# Side-chain edits in a minibinder against a DUF1059 domain-containing protein

The site on this DUF1059 domain-containing protein mixes greasy strand surface with acidic side chains and polar loops. A binder has to cover the hydrophobic parts without burying nearby charges or backbone groups that it cannot pair. All structures and binding outcomes described here are computed predictions, not measurements.

Target: MKYVVVNIGCIECGVSSDIVGCFETKEEAESTSQKLNENKDARWRNGGQNSYETFELKNEINPEYKAFL

Starting minibinder, 77 residues: SLSNLSEEERLARIKSLVEEEKKNIEALRELMKSSENKEEVRKLDREHKKRFIEGLVDNGATIDEAKAALEYIRELQ

The two are predicted to dock like this:
Amino acid sequence: MKYVVVNIGCIECGVSSDIVGCFETKEEAESTSQKLNENKDARWRNGGQNSYETFELKNEINPEYKAFL
Amino acid sequence: SLSNLSEEERLARIKSLVEEEKKNIEALRELMKSSENKEEVRKLDREHKKRFIEGLVDNGATIDEAKAALEYIRELQ
């Protein structure tokens, strides 16, 4: 999985950041974060001050193996 | 070289990011108590939390490591 959606918490509401899920495509991850942001006000204290954000995970091969490609 | 970080070095960088985020949370909590511009403090808080996640990802944190880091931060609040 190459993308993670994170619920970025808010200092006043006592909600810490949390991982929502992992996704294979950017489109799926951003669609998920967008939908969650659109619906957050009814479910969260302080008027939806949290934010759902998409982050791309690093894809790294151990550098020692690059010489053999 | 920096491109060939050991697992030990990578985990040390992640732990350093966690300790920095703990200090940021404490500082922002104090600022929220005294600030007359609370919306600015909320913006700074969100920015620091976002930068923390970016830092974990940029330093190669696995999902499990990121979850552990966030759980540790949560227990401080």

Binder helix 1 reaches target I11 and E12. Helix 2 runs from there across target I8, V6 and F55 to L57, and helix 3 lies along target S16 to I19 and meets C22. Every edit is in the binder, and each variant is compared with the parent sequence, the best design up to that point.

## N4->E, E47->Y and D58->N

This variant is predicted to bind worse. Binder positions 4 and 47 make no lasting target contact, while N58, in helix 2, hydrogen-bonds to the backbone of target K58, which the aspartate only grazed. The binder shifts, and its I63 leaves target V4 and L57. That lost hydrophobic contact may outweigh the new bond, though no single edit can be blamed.

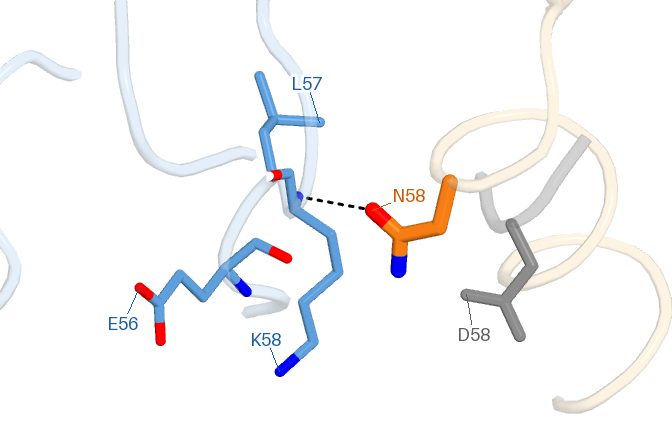
D58->N near target E56, L57 and K58, with the old side chain gray, the new one orange and target residues blue. The close-ups each come from a single predicted structure, whose polar contacts are dashed; the text goes by what most predictions agree on, which may be fewer bonds.

## I53->Y, V57->D and D58->E

These helix 2 edits are predicted to impair binding severely, leaving no reliable placement for the binder. In the parent, I53 covers target V6 and F55, and V57 rests against target L57. A bulky tyrosine and a carboxylate plausibly both fit this greasy patch poorly, but their effects cannot be separated from that of D58->E.

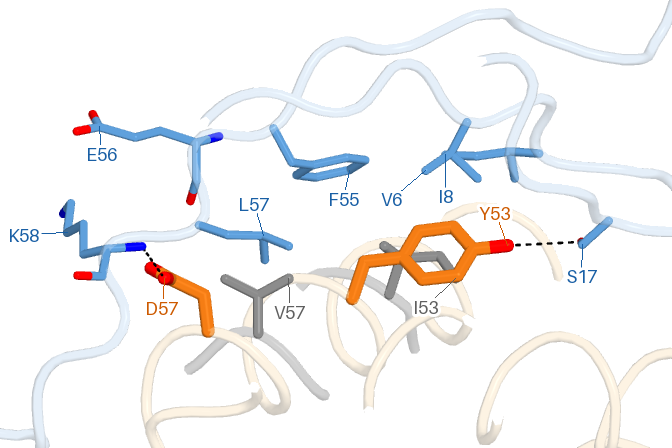
I53->Y and V57->D beside target V6, F55 and L57.

## D45->S

Serine here is predicted to bind much worse, and the complex becomes uncertain. Binder D45, in helix 2, lies against target I11 and hydrogen-bonds to its backbone. Serine is also polar, but is probably too short to reproduce that bond.

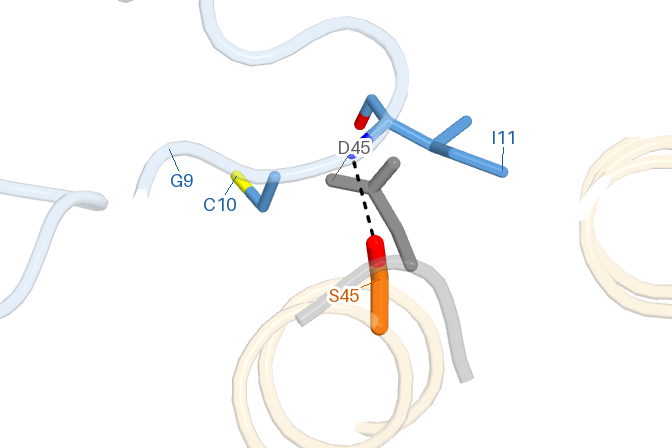
D45->S beside target G9, C10 and I11.

## D45->L

Leucine is predicted to impair binding sharply, with no dependable binding mode. It resembles aspartate in shape and could suit the side chain of target I11, but it cannot accept a hydrogen bond. The backbone interaction seems to matter more than added hydrophobic surface.

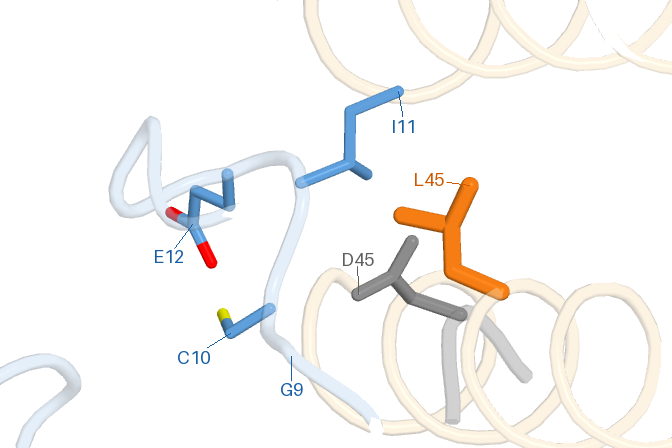
D45->L beside target G9 through E12.

## K49->G

The variant is predicted to bind worse. Binder K49, in helix 2, lays its side chain over target I8 and G9, whereas glycine only brushes I8. Binder I25 gains contact with target I11, apparently too little to compensate. Glycine may also loosen the helix.

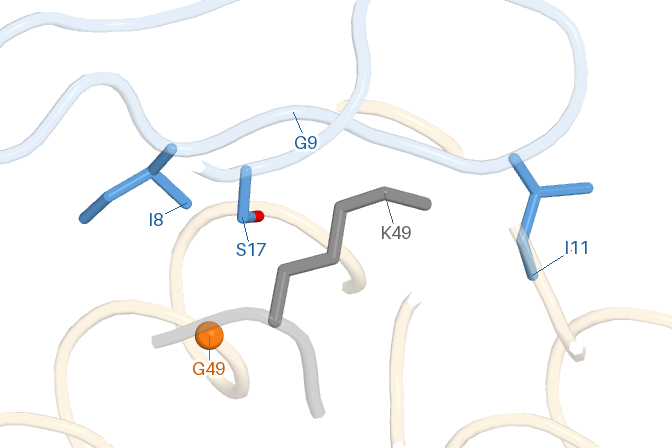
K49->G near target I8, G9 and I11.

## R42->T

This helix 2 edit is predicted to improve binding. The arginine's salt bridge with target E12 gives way to a hydrogen bond from threonine. Elsewhere, binder K50 gains a salt bridge with target E53, and binder K49 leaves target I8. A short polar side chain may let the helix settle more favorably. R42->T enters the parent sequence.

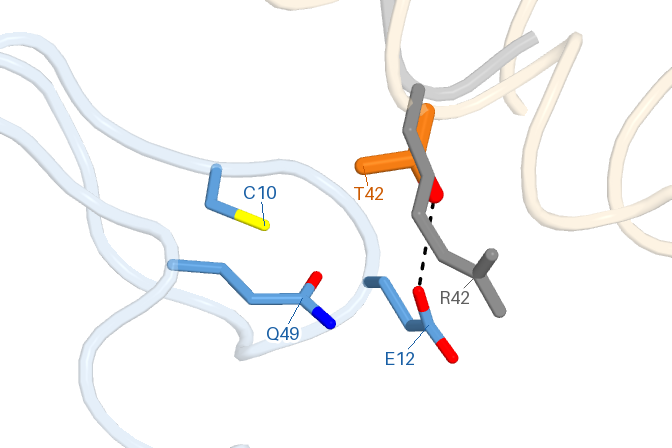
R42->T near target C10, E12 and Q49.

## D58->A

Alanine is predicted to bind far worse, and the binder has no clear placement. Binder D58 only skims target K58 in the parent, so the contacts do not explain so large a loss.

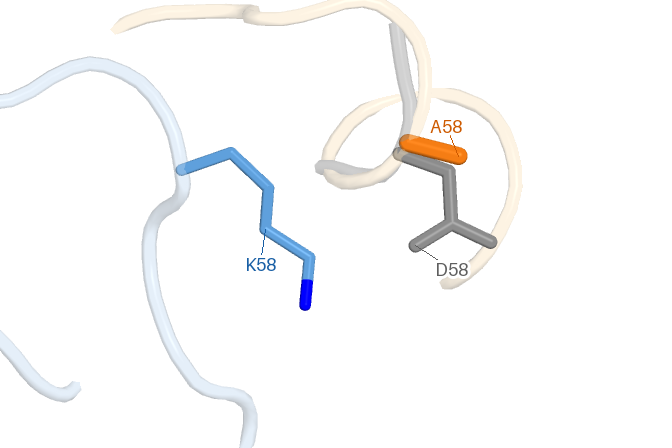
D58->A near target K58, with the variant overlaid on the parent's pose.

## E7->M, D45->F and R74->H

Together these are predicted to impair binding heavily, and no trustworthy complex forms. Binder E7 is marginal to the interface, near target P63, while R74 in helix 3 touches target S16. Phenylalanine cannot make D45's bond to the target I11 backbone. That fits the earlier edits at 45, although the other two may contribute.

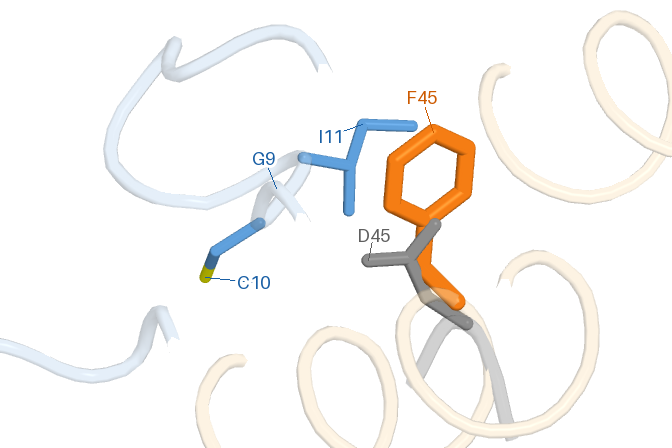
D45->F near target G9, C10 and I11, with the variant overlaid on the parent's pose.

## D45->Y

Tyrosine is predicted to bind much worse, leaving the binder's position unresolved. Its hydroxyl can hydrogen-bond, but sits at the far end of a large ring. Reaching the target I11 backbone probably requires an acceptor at aspartate's distance from the helix.

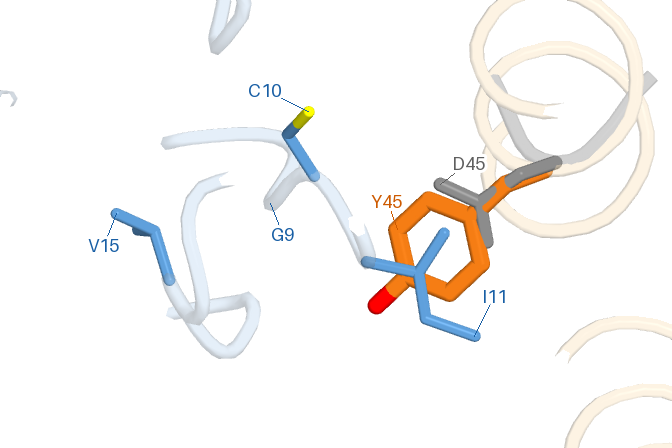
D45->Y near target G9, C10, I11 and V15, with the variant overlaid on the parent's pose.

## T42->R, K50->I and L70->K

This combination is predicted to impair binding greatly, with no credible docking. It undoes the threonine edit, removes binder K50's salt bridge with target E53, and puts a charge where L70, in helix 3, covers target S17, D18 and I19. The starting design docks with R42, so the other edits are likelier causes.

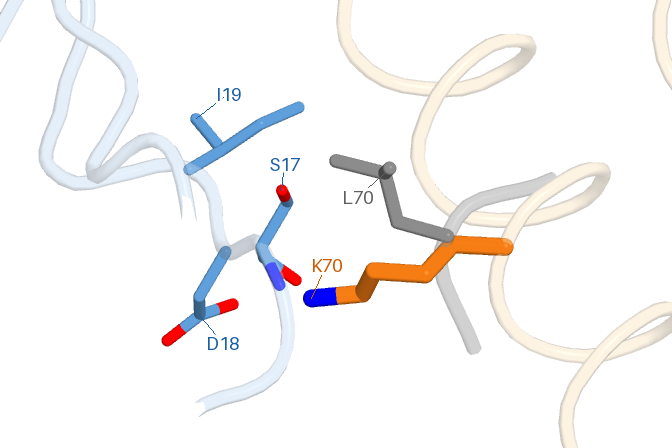
L70->K near target S17, D18 and I19, with the variant overlaid on the parent's pose.

## E7->P, L70->N and R74->L

The variant is predicted to bind far worse, and its arrangement on the target is uncertain. Asparagine offers less nonpolar cover than L70 for target S17 to I19, and leucine replaces R74 beside the polar target S16. Proline could also disturb helix 1, so the cause remains open.

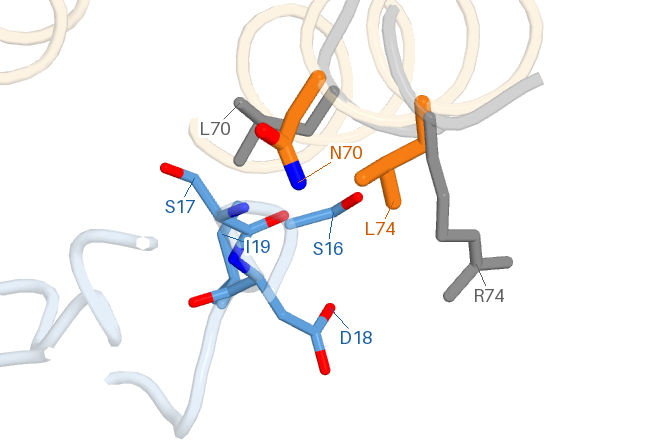
L70->N and R74->L near target S16 through I19, with the variant overlaid on the parent's pose.

## D58->S

Serine is predicted to impair binding strongly, with no well-defined complex. Like alanine, it removes a negative charge near target K58. However, the earlier variant containing N58 still docks, so charge alone is an incomplete explanation.

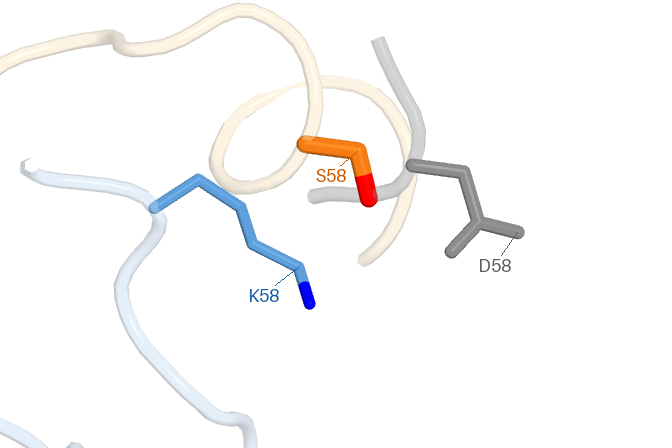
D58->S near target K58.

## I63->M

This helix 3 edit is predicted to bind much worse, and the binder cannot be placed reliably. I63 nestles among target V4, I19 and C22. Methionine is also hydrophobic, but longer and more flexible, which suggests that this patch favors a compact, branched shape.

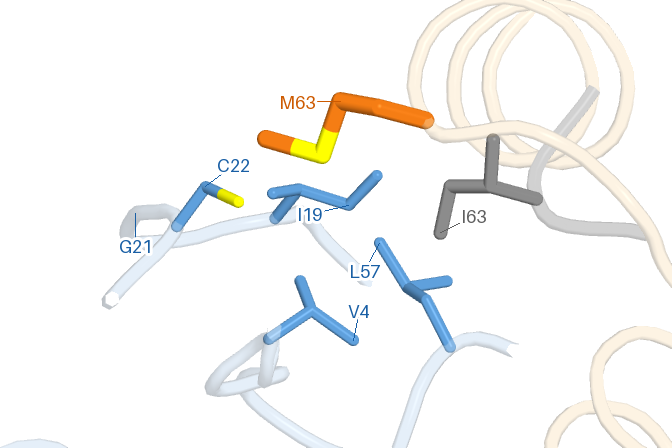
I63->M among target V4, I19, C22 and L57.

## K49->S, V57->A and D58->R

These helix 2 edits are predicted to impair binding. S49 hydrogen-bonds to the backbone of target G9, but A57 gives up valine's contact with target F55, and R58 finds no lasting partner. Binder R29 takes over from T42 at target E12, and binder L70 leaves target D18. Thinner packing may explain the loss. The binder still docks, so an acid at 58 is not essential in every context.

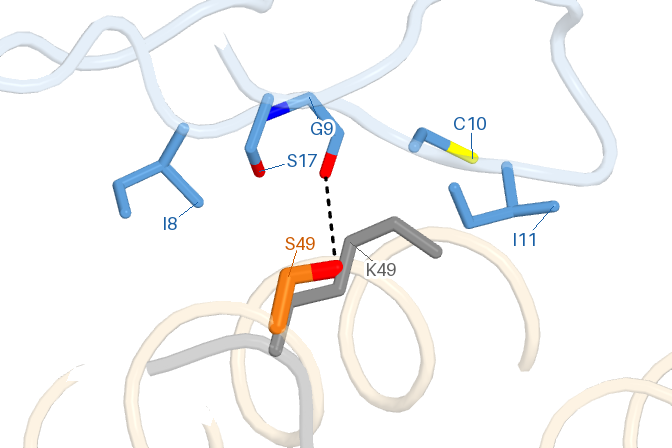
K49->S near target I8, G9, C10 and I11.

## K49->G, I63->V and A66->I

This variant is predicted to bind better. In helix 3, V63 contacts target C22 and L57, while I66 rests against target I19, which alanine hardly reached and binder positions 63 and 70 now leave. G49 only grazes target I8, but binder T42 and D45 gain contact with target C10.

Glycine alone was unfavorable in an earlier parent, so its effect may depend on context, or the helix 3 edits may outweigh its cost. No edit is isolated here, and all three enter the parent sequence.

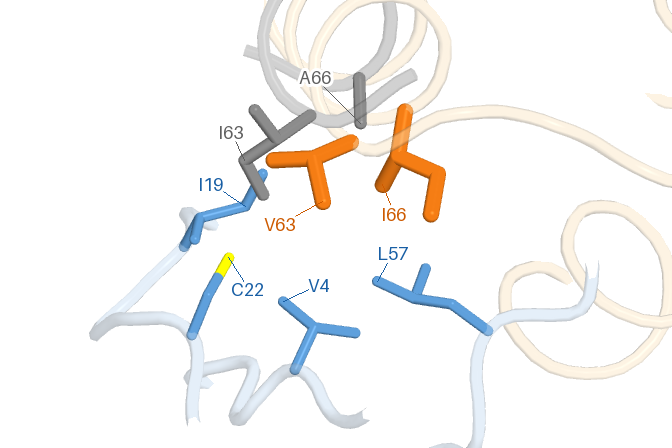
I63->V and A66->I beside target V4, I19, C22 and L57.

## K15->A

Alanine at this helix 1 position is predicted to improve binding. Neither residue makes lasting contact with the target, yet binder M32 gains contact with target E12, and binder D58 forms a salt bridge with target K58. The effect appears indirect, perhaps through alanine's preference for helices. K15->A is carried forward.

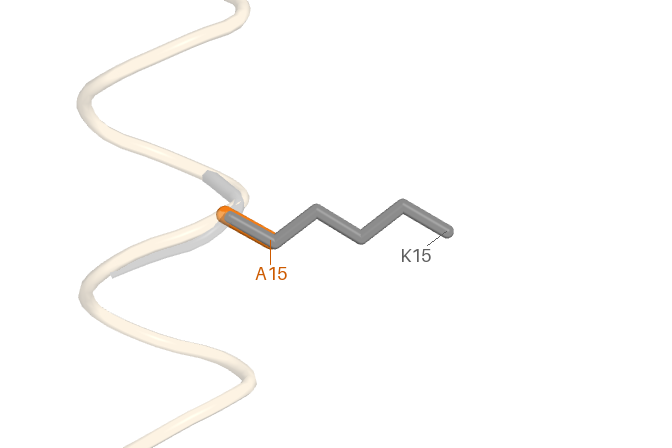
K15->A, with the old binder overlaid on the new pose and no target residue close enough to draw.

## L28->I

Predicted binding is essentially unchanged. In helix 1, I28 sits more fully against target I11 than leucine did, and binder I25 joins it, but binder D58 loses its salt bridge with target K58. The changes may cancel, and the parent keeps L28.

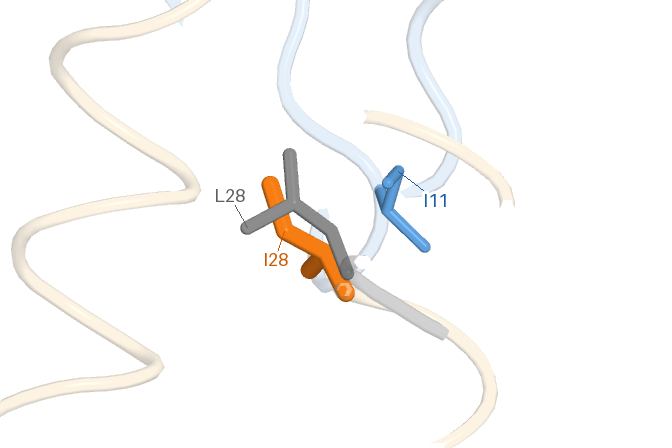
L28->I beside target I11.

## E36->K

This charge reversal is predicted to leave binding about the same. Binder position 36 lies in a loop, and neither side chain engages the target steadily, which probably explains the indifference. The parent keeps E36.

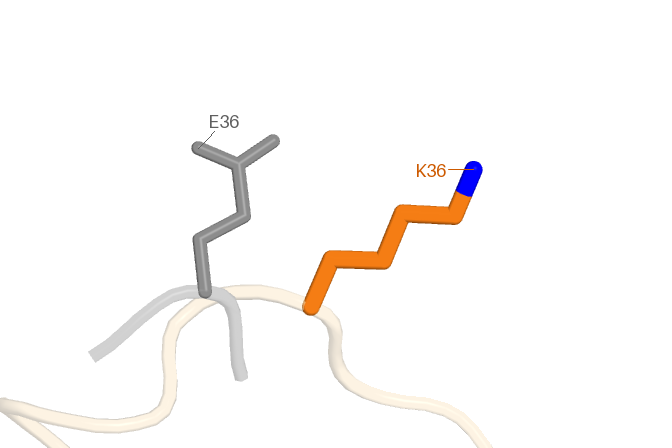
E36->K, with no target residue close enough to draw.

## The resulting design

The best design carries K15->A, R42->T, K49->G, I63->V and A66->I. It is predicted to bind far better than the starting design, with a confidently modelled interface.

Final sequence: SLSNLSEEERLARIASLVEEEKKNIEALRELMKSSENKEEVTKLDREHGKRFIEGLVDNGATVDEIKAALEYIRELQ

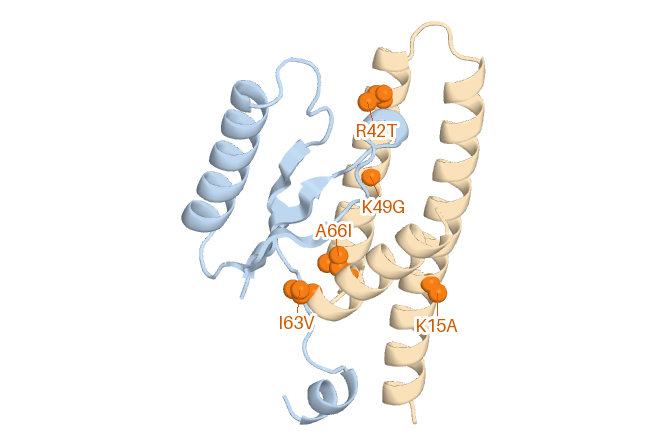
The final complex, with the target pale blue, the binder pale orange and side chains that differ from the start shown as orange spheres.

## What the predictions favor

The clearest preference is aspartate at binder position 45, hydrogen-bonded to the target I11 backbone. Shorter, hydrophobic and aromatic replacements all fare poorly. Nearby, the predictions favor threonine over arginine at 42, where it ends up against target C10 and Q49, while binder M32 covers target E12.

Branched hydrophobic side chains suit the strand surface: binder I53 on target V6 and F55, V63 on C22 and L57, and I66 on I19. Binder L70 continues that cover over target S17 and D18. Support for these residues comes largely from contacts and combined edits, as does the case for glycine at 49.

Around this core, the favored design keeps polar side chains: binder R46 bonded to the target Q49 backbone, K50 and E54 against target F55, R74 and Q77 at target S16, and D58 paired with target K58.

The predictions argue against replacing D45, against alanine or serine at 58, and against methionine at 63. More tentatively, they disfavor charged or polar residues at 57 and 70, and a bulky ring at 53.